How does an antibody hold a surface where greasy side chains sit right beside charged ones? That is the problem posed by this site on the glutaredoxin domain of Arabidopsis thaliana chloroplastic monothiol glutaredoxin-S14. A loop presents phenylalanine and methionine next to an aspartate, and the neighbouring helices mix amides, hydrophobic groups and more acids.

Here is the target: KDTLEKLVNSEKVVLFMKGTRDFPMCGFSNTVVQILKNLNVPFEDVNILENEMLRQGLKEYSNWPTFPQLYIGGEFFGGCDITLEAFKTGELQEEVEKAMCS

And here is our starting antibody Fv: VH: QVQLVQSGAEVKKPGASVKVSCKASGYTFTDDLINWVRQAPRQGLEWMGMISPSTDETRYAQKFKDRVTMTRDTSTSTVYMELSSLRSEDTAVYYCAREFETVTMINVLDYWGQGTLVTVSS VL: DIVMTQTPLSLSVTPGQPASISCRSSESLSEGDLLAFLYWYLHKPGQPPQLLIYLASNRASGVPDRFSGSGSGTDFTLKISRVEAEDVGVYYCMQNLEIPATFGGGTKVEIK

Co-folded model of the target and the binder:
Amino acid sequence: KDTLEKLVNSEKVVLFMKGTRDFPMCGFSNTVVQILKNLNVPFEDVNILENEMLRQGLKEYSNWPTFPQLYIGGEFFGGCDITLEAFKTGELQEEVEKAMCS
Amino acid sequence: QVQLVQSGAEVKKPGASVKVSCKASGYTFTDDLINWVRQAPRQGLEWMGMISPSTDETRYAQKFKDRVTMTRDTSTSTVYMELSSLRSEDTAVYYCAREFETVTMINVLDYWGQGTLVTVSS
Amino acid sequence: DIVMTQTPLSLSVTPGQPASISCRSSESLSEGDLLAFLYWYLHKPGQPPQLLIYLASNRASGVPDRFSGSGSGTDFTLKISRVEAEDVGVYYCMQNLEIPATFGGGTKVEIK
Repeated sequence: KDTLEKLVNSEKVVLFMKGTRDFPMCGFSNTVVQILKNLNVPFEDVNILENEMLRQGLKEYSNWPTFPQLYIGGEFFGGCDITLEAFKTGELQEEVEKAMCS
Repeated sequence: QVQLVQSGAEVKKPGASVKVSCKASGYTFTDDLINWVRQAPRQGLEWMGMISPSTDETRYAQKFKDRVTMTRDTSTSTVYMELSSLRSEDTAVYYCAREFETVTMINVLDYWGQGTLVTVSS
Repeated sequence: DIVMTQTPLSLSVTPGQPASISCRSSESLSEGDLLAFLYWYLHKPGQPPQLLIYLASNRASGVPDRFSGSGSGTDFTLKISRVEAEDVGVYYCMQNLEIPATFGGGTKVEIK
């Protein structure tokens, strides 16, 4: 719990994903990686496949059962479909910009 | 124009190894992953593995993991697939394919090499 | 591994007539309505496989608009509205949601 709070607040944008930004292990995780790269967003990627306790803890922490999980400003933003929709509407860029300025 | 040009056909005996090359041009070699896919006679397409030219990381299909090695040479923009302990069932056309990534094209094997026939016969 | 089941195994089509090929996956390839990690290829004799459709419904560059893809979840379809002689070959669906990428068994399309 306290460890999860530290992780989600470690950077302004944190992506918990299957694999890493350089070698994503599923298409949904890779989609969020490509969106963040397109927007030139600095982010931390955390591979949950290497840590089962973290994987299970994050599901409970966010109340979201799947990965990827994107955190912006220490708050859960969404998974792949929510992030992609927000990218298409421009909402994602606004949320990231807010986090970068706080 | 993106091109993947593979080495020529090979004939091998059971128990030997084969190393197929795939030279990339027309794009930045280290930007995109390279996959290897084969097709045995009268069979479908079968994924063998992939390599990241930028990081040299590999991932192999479980069926091949003990016999396949994929490598790359960034100075020549070339990837290699080596399959050891060859059996007659390994007779196939072997393809390299570029995996292209953008926000609108995710996990796409868009350009393929011309294929390399490897024949394994006693 | 995700198993891809493709039907029919072959089609014999009169030129100008439509064709439809079905692909079913053992697991869902989509999340919500936005993405499905399903791809269609045409493999002509003597040529490498050619990408037709990516992410279920998007035509690759240079692919004629008579080709269309649809579907989500576990059920996907490739349609050719009017088959031409150049469309002869074996059509494969592929999933690339997760490693290993896997292919359907192929559908051979021939002209009557």

Every structure and binding outcome that follows is a computer prediction, with nothing measured. Numbering runs sequentially along each chain.

At the start, heavy-chain CDR-H2 surrounds target F23, and CDR-H3 lies along the helix bearing target N30 and Q34. The light chain covers target M25, G27 and F28 and reaches across to D81 and L84. We compare each step with the reference, the best design so far.

## Step 1: Heavy-chain 99, light-chain 34

We begin with heavy-chain E to L at position 99 and light-chain L to G at position 34. According to the prediction, this variant binds about as well as the reference, which stays. Heavy-chain 99 has no steady target contact either way. Glycine gives up leucine's packing against target D81, L84 and E85 and only grazes D81, so that packing may be dispensable.

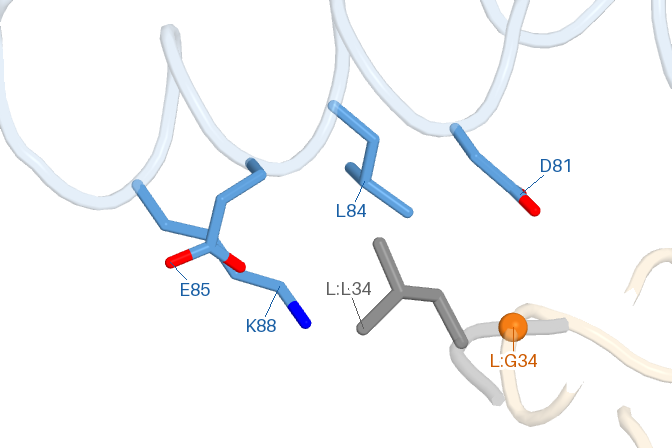
Light-chain L to G at position 34, old side chain gray and new orange, with target D81, L84, E85 and K88 in blue. In every panel, a dashed line is a polar contact in that particular model; the text follows the consensus of the predictions, so the two can differ.

## Step 2: Light-chain 29 and 31

Light-chain L to D at position 29 and E to Y at position 31 are predicted to make a poorer binder, so we keep neither. Tyrosine removes a like charge near target D81, keeps contact with F28 and adds C80. Aspartate loses leucine's faint touch on target F28. Putting a charge in place of that leucine may unsettle CDR-L1, though this pair cannot separate the effects.

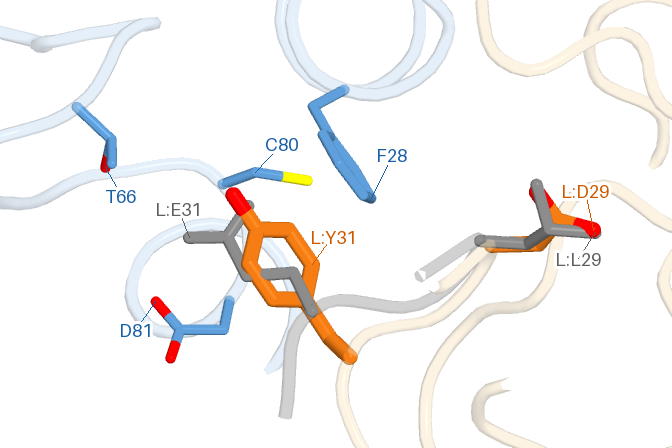
Light-chain L to D at position 29 and E to Y at position 31, with target F28, T66, C80 and D81.

## Step 3: Light-chain 31 and 34

After light-chain E to R at position 31 and L to E at position 34, predicted affinity is about the same, and the reference holds. Arginine leaves target D81, stays against F28 and hydrogen-bonds to the F67 backbone. The new glutamate trades leucine's packing for a salt bridge to target K88, but sits near the acidic E85. Gains and costs may cancel.

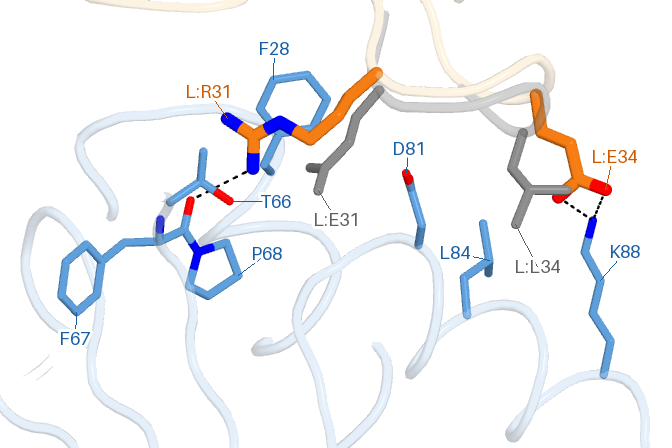
Light-chain E to R at position 31 and L to E at position 34, with target F28, T66, F67, D81 and K88.

## Step 4: Heavy-chain 54 and 102

Now take heavy-chain S to K at position 54 and T to S at position 102. The prediction has this variant binding better, and it becomes the reference. Where serine had no steady contact, lysine lies against target D22 and forms a salt bridge. Heavy-chain 102 only brushes target Q34 before and after. Charge pairing is the plausible explanation, although the substitutions arrive together.

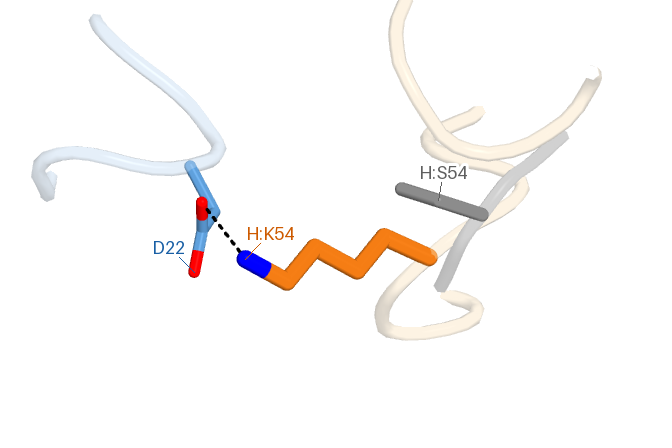
Heavy-chain S to K at position 54, with target D22.

## Step 5: Heavy-chain 33 and 101

Heavy-chain L to N at position 33 and E to T at position 101 are expected to leave binding much as it was, so the reference stays. Asparagine meets target F23 as leucine did, and threonine preserves glutamate's hydrogen bond to target N30 and contact with Q34. Nearby, heavy-chain V103 slips off target I35 and F87.

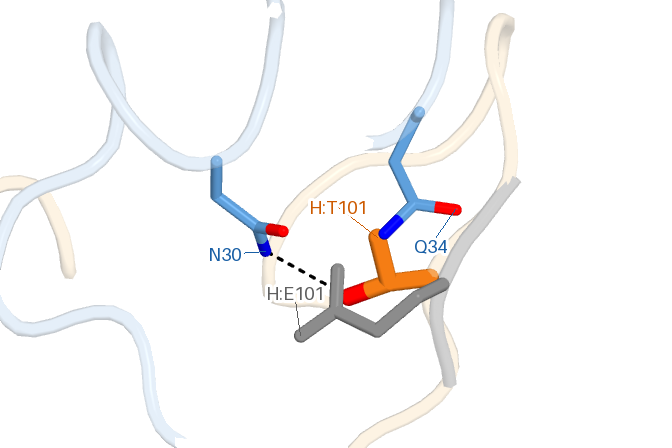
Heavy-chain E to T at position 101, with target N30 and Q34.

## Step 6: Heavy-chain 33, light-chain 37

With heavy-chain L to V at position 33 and light-chain F to L at position 37, computed affinity is lower, and we drop both. Valine still meets target F23, and leucine still meets target G27 and F28. Both replacements are smaller, so they may fill these spaces less well, and leucine offers no aromatic ring to target F28. Either could be responsible.

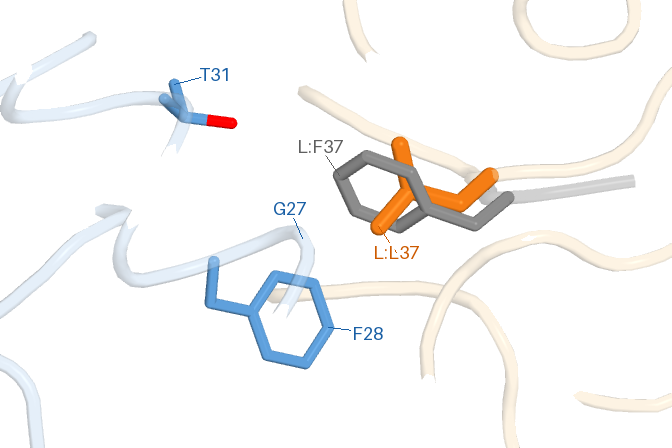
Light-chain F to L at position 37, with target G27, F28 and T31.

## Step 7: Light-chain 98

Next comes light-chain E to F at position 98. As modelled, it binds much like the reference, which we retain. Glutamate only skimmed target M25, whereas phenylalanine rests against target C26. Notice that a new hydrophobic contact need not improve predicted binding.

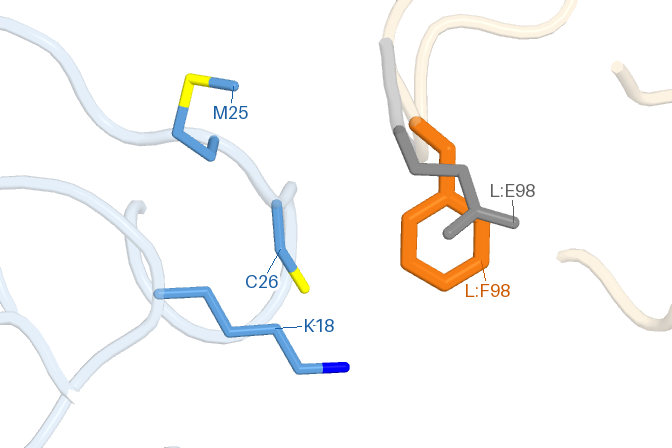
Light-chain E to F at position 98, with target K18, M25 and C26.

## Step 8: Light-chain 99

Light-chain I to P at position 99 is predicted to give a better binder, and we carry it forward. Both residues sit against target M25. Meanwhile, heavy-chain R59 leaves that methionine and heavy-chain I106 gains contact with target Q34. Perhaps a more compact side chain in CDR-L3 lets the surfaces settle together, but the contacts offer no clear explanation.

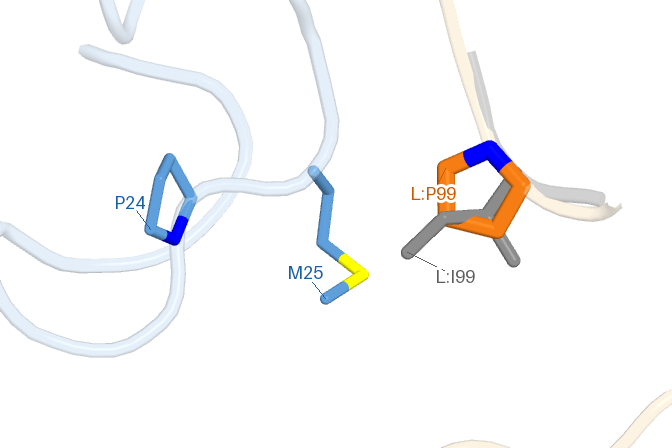
Light-chain I to P at position 99, with target P24 and M25.

## Step 9: Heavy-chain 54 and 106

After heavy-chain K to H at position 54 and I to K at position 106, predicted affinity falls, so the reference stands. Histidine, usually neutral, offers target D22 a hydrogen bond in place of the salt bridge. The new lysine meets target T31, abandoning isoleucine's contacts with N30 and Q34. Either loss could matter.

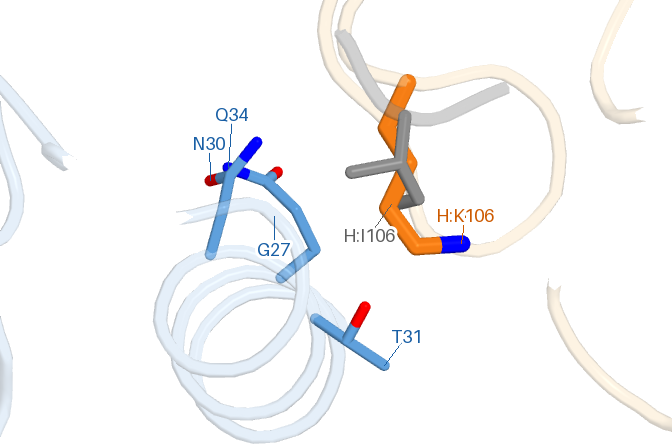
Heavy-chain I to K at position 106, with target G27, N30, T31 and Q34.

## Step 10: Heavy-chain 102

Heavy-chain S to T at position 102 restores the starting residue. According to the prediction, it binds about as well as the reference, which keeps serine. Either residue makes only glancing contact with target Q34. This suggests that the gain in step 4 comes from heavy-chain K54.

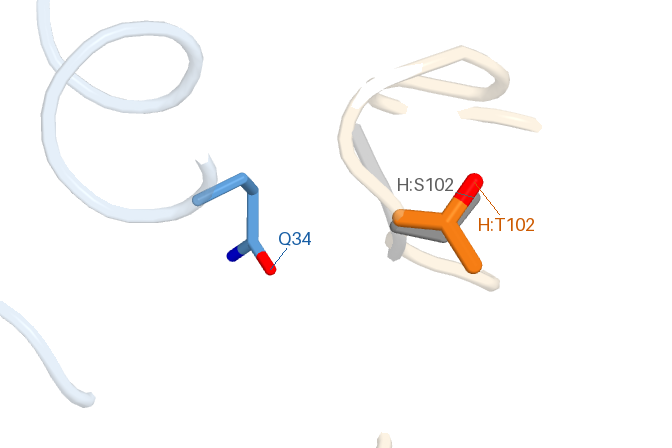
Heavy-chain S to T at position 102, with target Q34.

## Step 11: Heavy-chain 52

Heavy-chain S to R at position 52 is predicted to weaken binding, and we leave it behind. Arginine keeps serine's contact with target F23 and adds a hydrogen bond to the D22 backbone. However, heavy-chain K54 loses its packing against that aspartate. A long, positive neighbour may crowd the lysine.

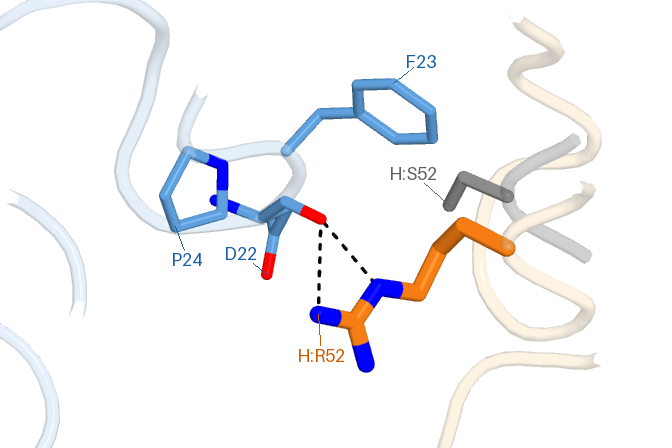
Heavy-chain S to R at position 52, with target D22, F23 and P24.

## Step 12: Heavy-chain 33 and 102

With heavy-chain L to N at position 33 and S to T at position 102, modelled affinity is essentially level, and the reference remains. Asparagine keeps contact with target F23 and adds a hydrogen bond to the D22 backbone, while threonine skims target Q34 as serine did. The new bond may only repay the cost of taking an amide out of water.

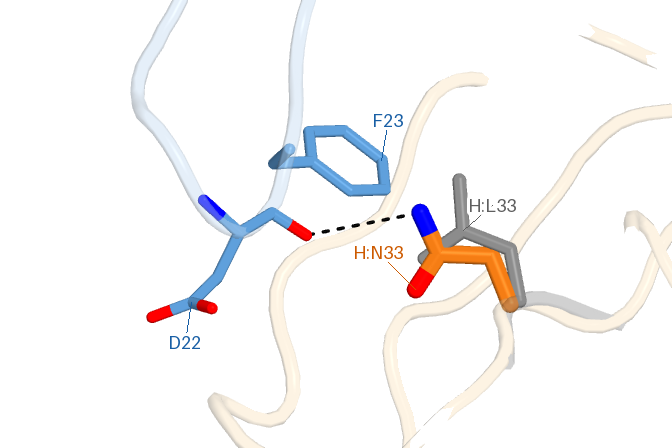
Heavy-chain L to N at position 33, with target D22 and F23.

## Step 13: Heavy-chain 52, light-chain 35

Here we have heavy-chain S to Y at position 52 and light-chain L to Y at position 35. The prediction has this variant binding far worse, so neither is kept. The heavy-chain tyrosine meets target D22 instead of F23, and heavy-chain K54 and T55 lose their hold on D22, salt bridge included. The light-chain tyrosine stays against target L84 and now hydrogen-bonds to T31. Crowding at heavy-chain 52 would fit step 11, though the other ring may contribute.

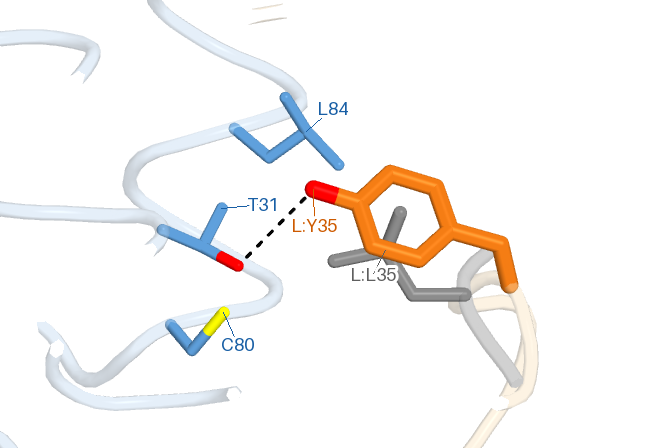
Light-chain L to Y at position 35, with target T31, C80 and L84.

## Step 14: Heavy-chain 101 and 102

Heavy-chain E to S at position 101 and S to T at position 102 are predicted to make a better binder, our new reference. Serine, like glutamate, hydrogen-bonds to target N30 and lies against Q34, which threonine just grazes. Since the threonine alone made no difference in step 10, the serine probably matters. A small neutral group may fit more easily, but threonine at heavy-chain 101 brought no gain in step 5's pair, and the contacts leave that difference unexplained.

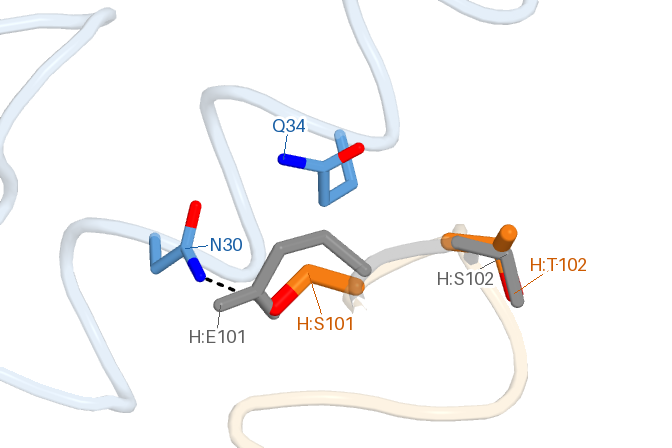
Heavy-chain E to S at position 101 and S to T at position 102, with target N30 and Q34.

## Step 15: Heavy-chain 103, light-chain 31

After heavy-chain V to P at position 103 and light-chain E to Y at position 31, expected affinity is about the same, and we keep the reference. Proline covers target Q34, I35, N38 and F87, just as valine did. Tyrosine retains target F28 and D81 without the like charge. Its tolerance here points to light-chain D29 as the likelier problem in step 2.

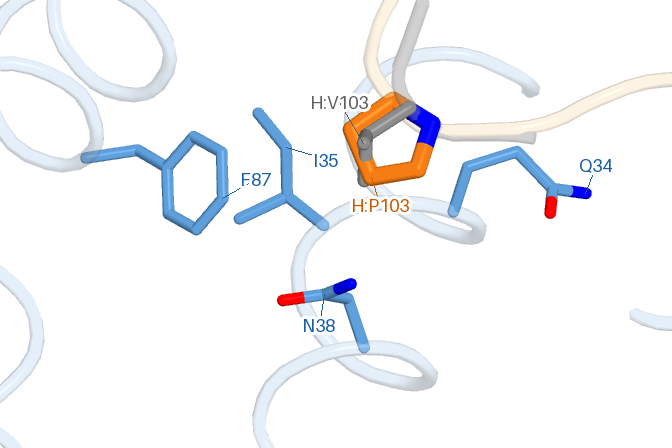
Heavy-chain V to P at position 103, with target Q34, I35, N38 and F87.

## Step 16: Heavy-chain 58 and 101

Consider heavy-chain T to W at position 58 and S to N at position 101. As computed, this variant binds much like the reference and does not replace it. Tryptophan, for all its size, stays as marginal to target F23 as threonine was. Asparagine maintains the hydrogen bond to target N30 and contact with Q34, apparently doing serine's job.

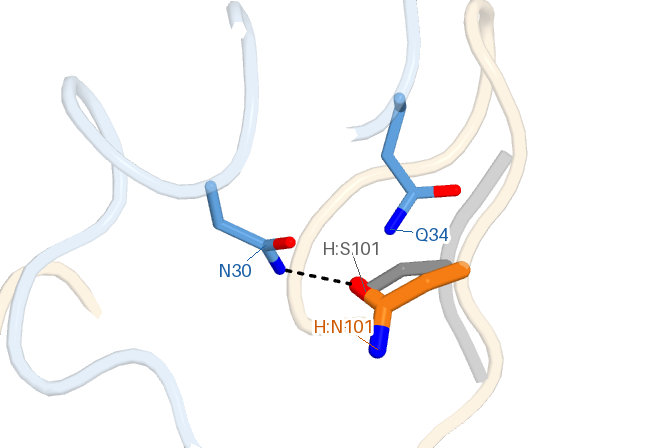
Heavy-chain S to N at position 101, with target N30 and Q34.

## Step 17: Light-chain 34

Light-chain L to R at position 34 is predicted to leave binding roughly unchanged, so leucine stays. Arginine exchanges packing against target D81 and L84 for salt bridges to D81 and E85, while light-chain L35 also loses target L84. The charges match, but lost packing and the cost of shedding water may offset the attraction.

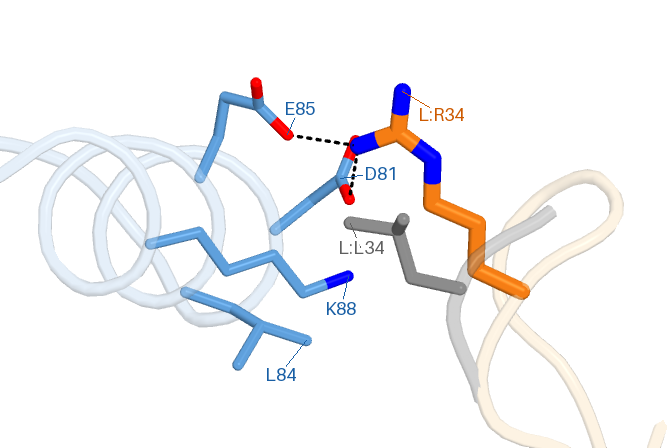
Light-chain L to R at position 34, with target D81, L84, E85 and K88.

## Step 18: Light-chain 99

With light-chain P to V at position 99, predicted affinity hardly moves, and proline remains. Valine likewise rests against target M25, and heavy-chain R59 regains that methionine. Because valine has no ring, compact size seems a better explanation for step 8 than proline's rigidity.

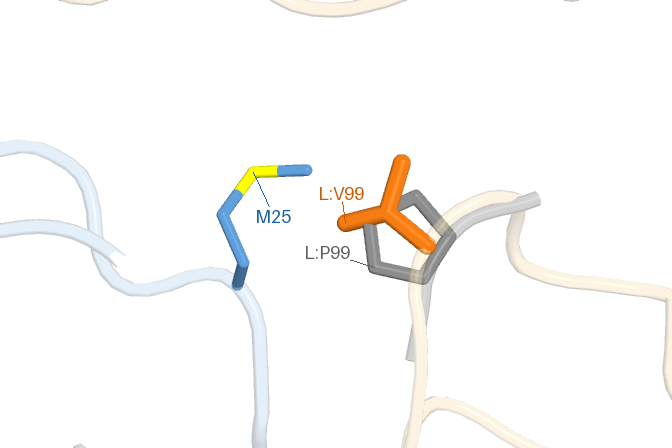
Light-chain P to V at position 99, with target M25.

## Step 19: Heavy-chain 50 and 102

Now take heavy-chain M to I at position 50 and T to N at position 102. According to the prediction, the variant binds about as well as the reference, which stands. Isoleucine takes over methionine's contact with target F23, suggesting that either hydrophobic shape serves. Asparagine, like threonine, scarcely reaches target Q34.

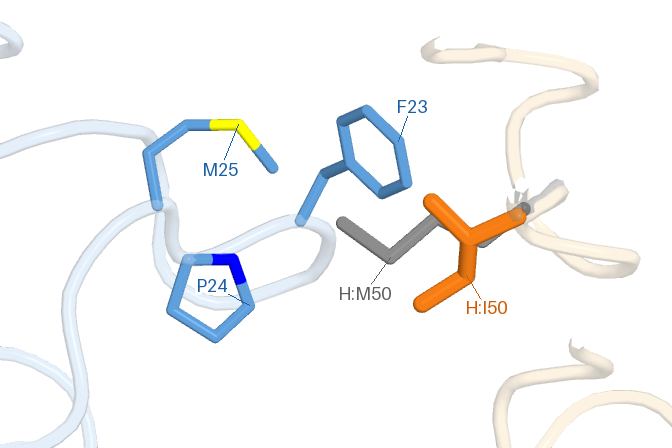
Heavy-chain M to I at position 50, with target F23, P24 and M25.

## What this target wants

The best design in the series is the one from step 14: VH: QVQLVQSGAEVKKPGASVKVSCKASGYTFTDDLINWVRQAPRQGLEWMGMISPKTDETRYAQKFKDRVTMTRDTSTSTVYMELSSLRSEDTAVYYCAREFSTVTMINVLDYWGQGTLVTVSS VL: DIVMTQTPLSLSVTPGQPASISCRSSESLSEGDLLAFLYWYLHKPGQPPQLLIYLASNRASGVPDRFSGSGSGTDFTLKISRVEAEDVGVYYCMQNLEPPATFGGGTKVEIK

It carries heavy-chain S to K at position 54, heavy-chain E to S at position 101 and light-chain I to P at position 99, with heavy-chain 102 back at its original threonine. It is predicted to bind far better than the start, and its interface is modelled with confidence.

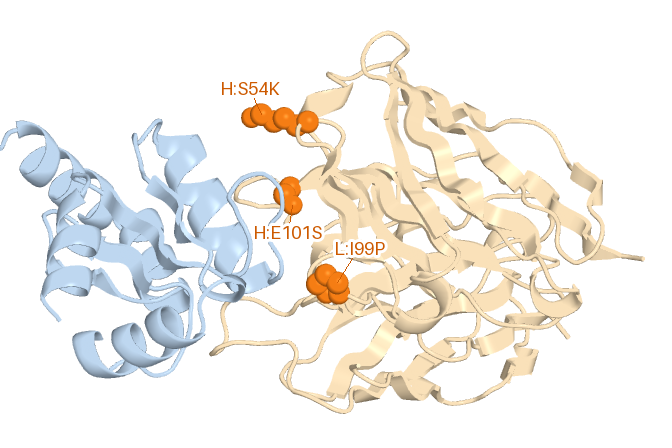
The whole final complex, target pale blue and binder pale orange, with side chains that differ from the start as orange spheres.

So what do the predictions favor? At the target's loop, they favor heavy-chain K54 pairing with target D22, a hydrophobic heavy-chain 50 and a small heavy-chain 52 against target F23, and a compact proline or valine at light-chain 99 against target M25.

Along the helices, they favor serine or asparagine at heavy-chain 101, joining heavy-chain N107 in hydrogen bonding to target N30. Nonpolar cover comes from valine or proline at heavy-chain 103, together with heavy-chain I106 and light-chain L35 and F37. Heavy-chain 102 and light-chain 34 appear tolerant, and salt bridges from the latter bring no predicted gain.

Above all, the predictions argue against bulk at heavy-chain 52. With less certainty, because these substitutions come in pairs, they also disfavor charge at light-chain 29 or heavy-chain 106, tyrosine at light-chain 35, and losing the ring at light-chain 37.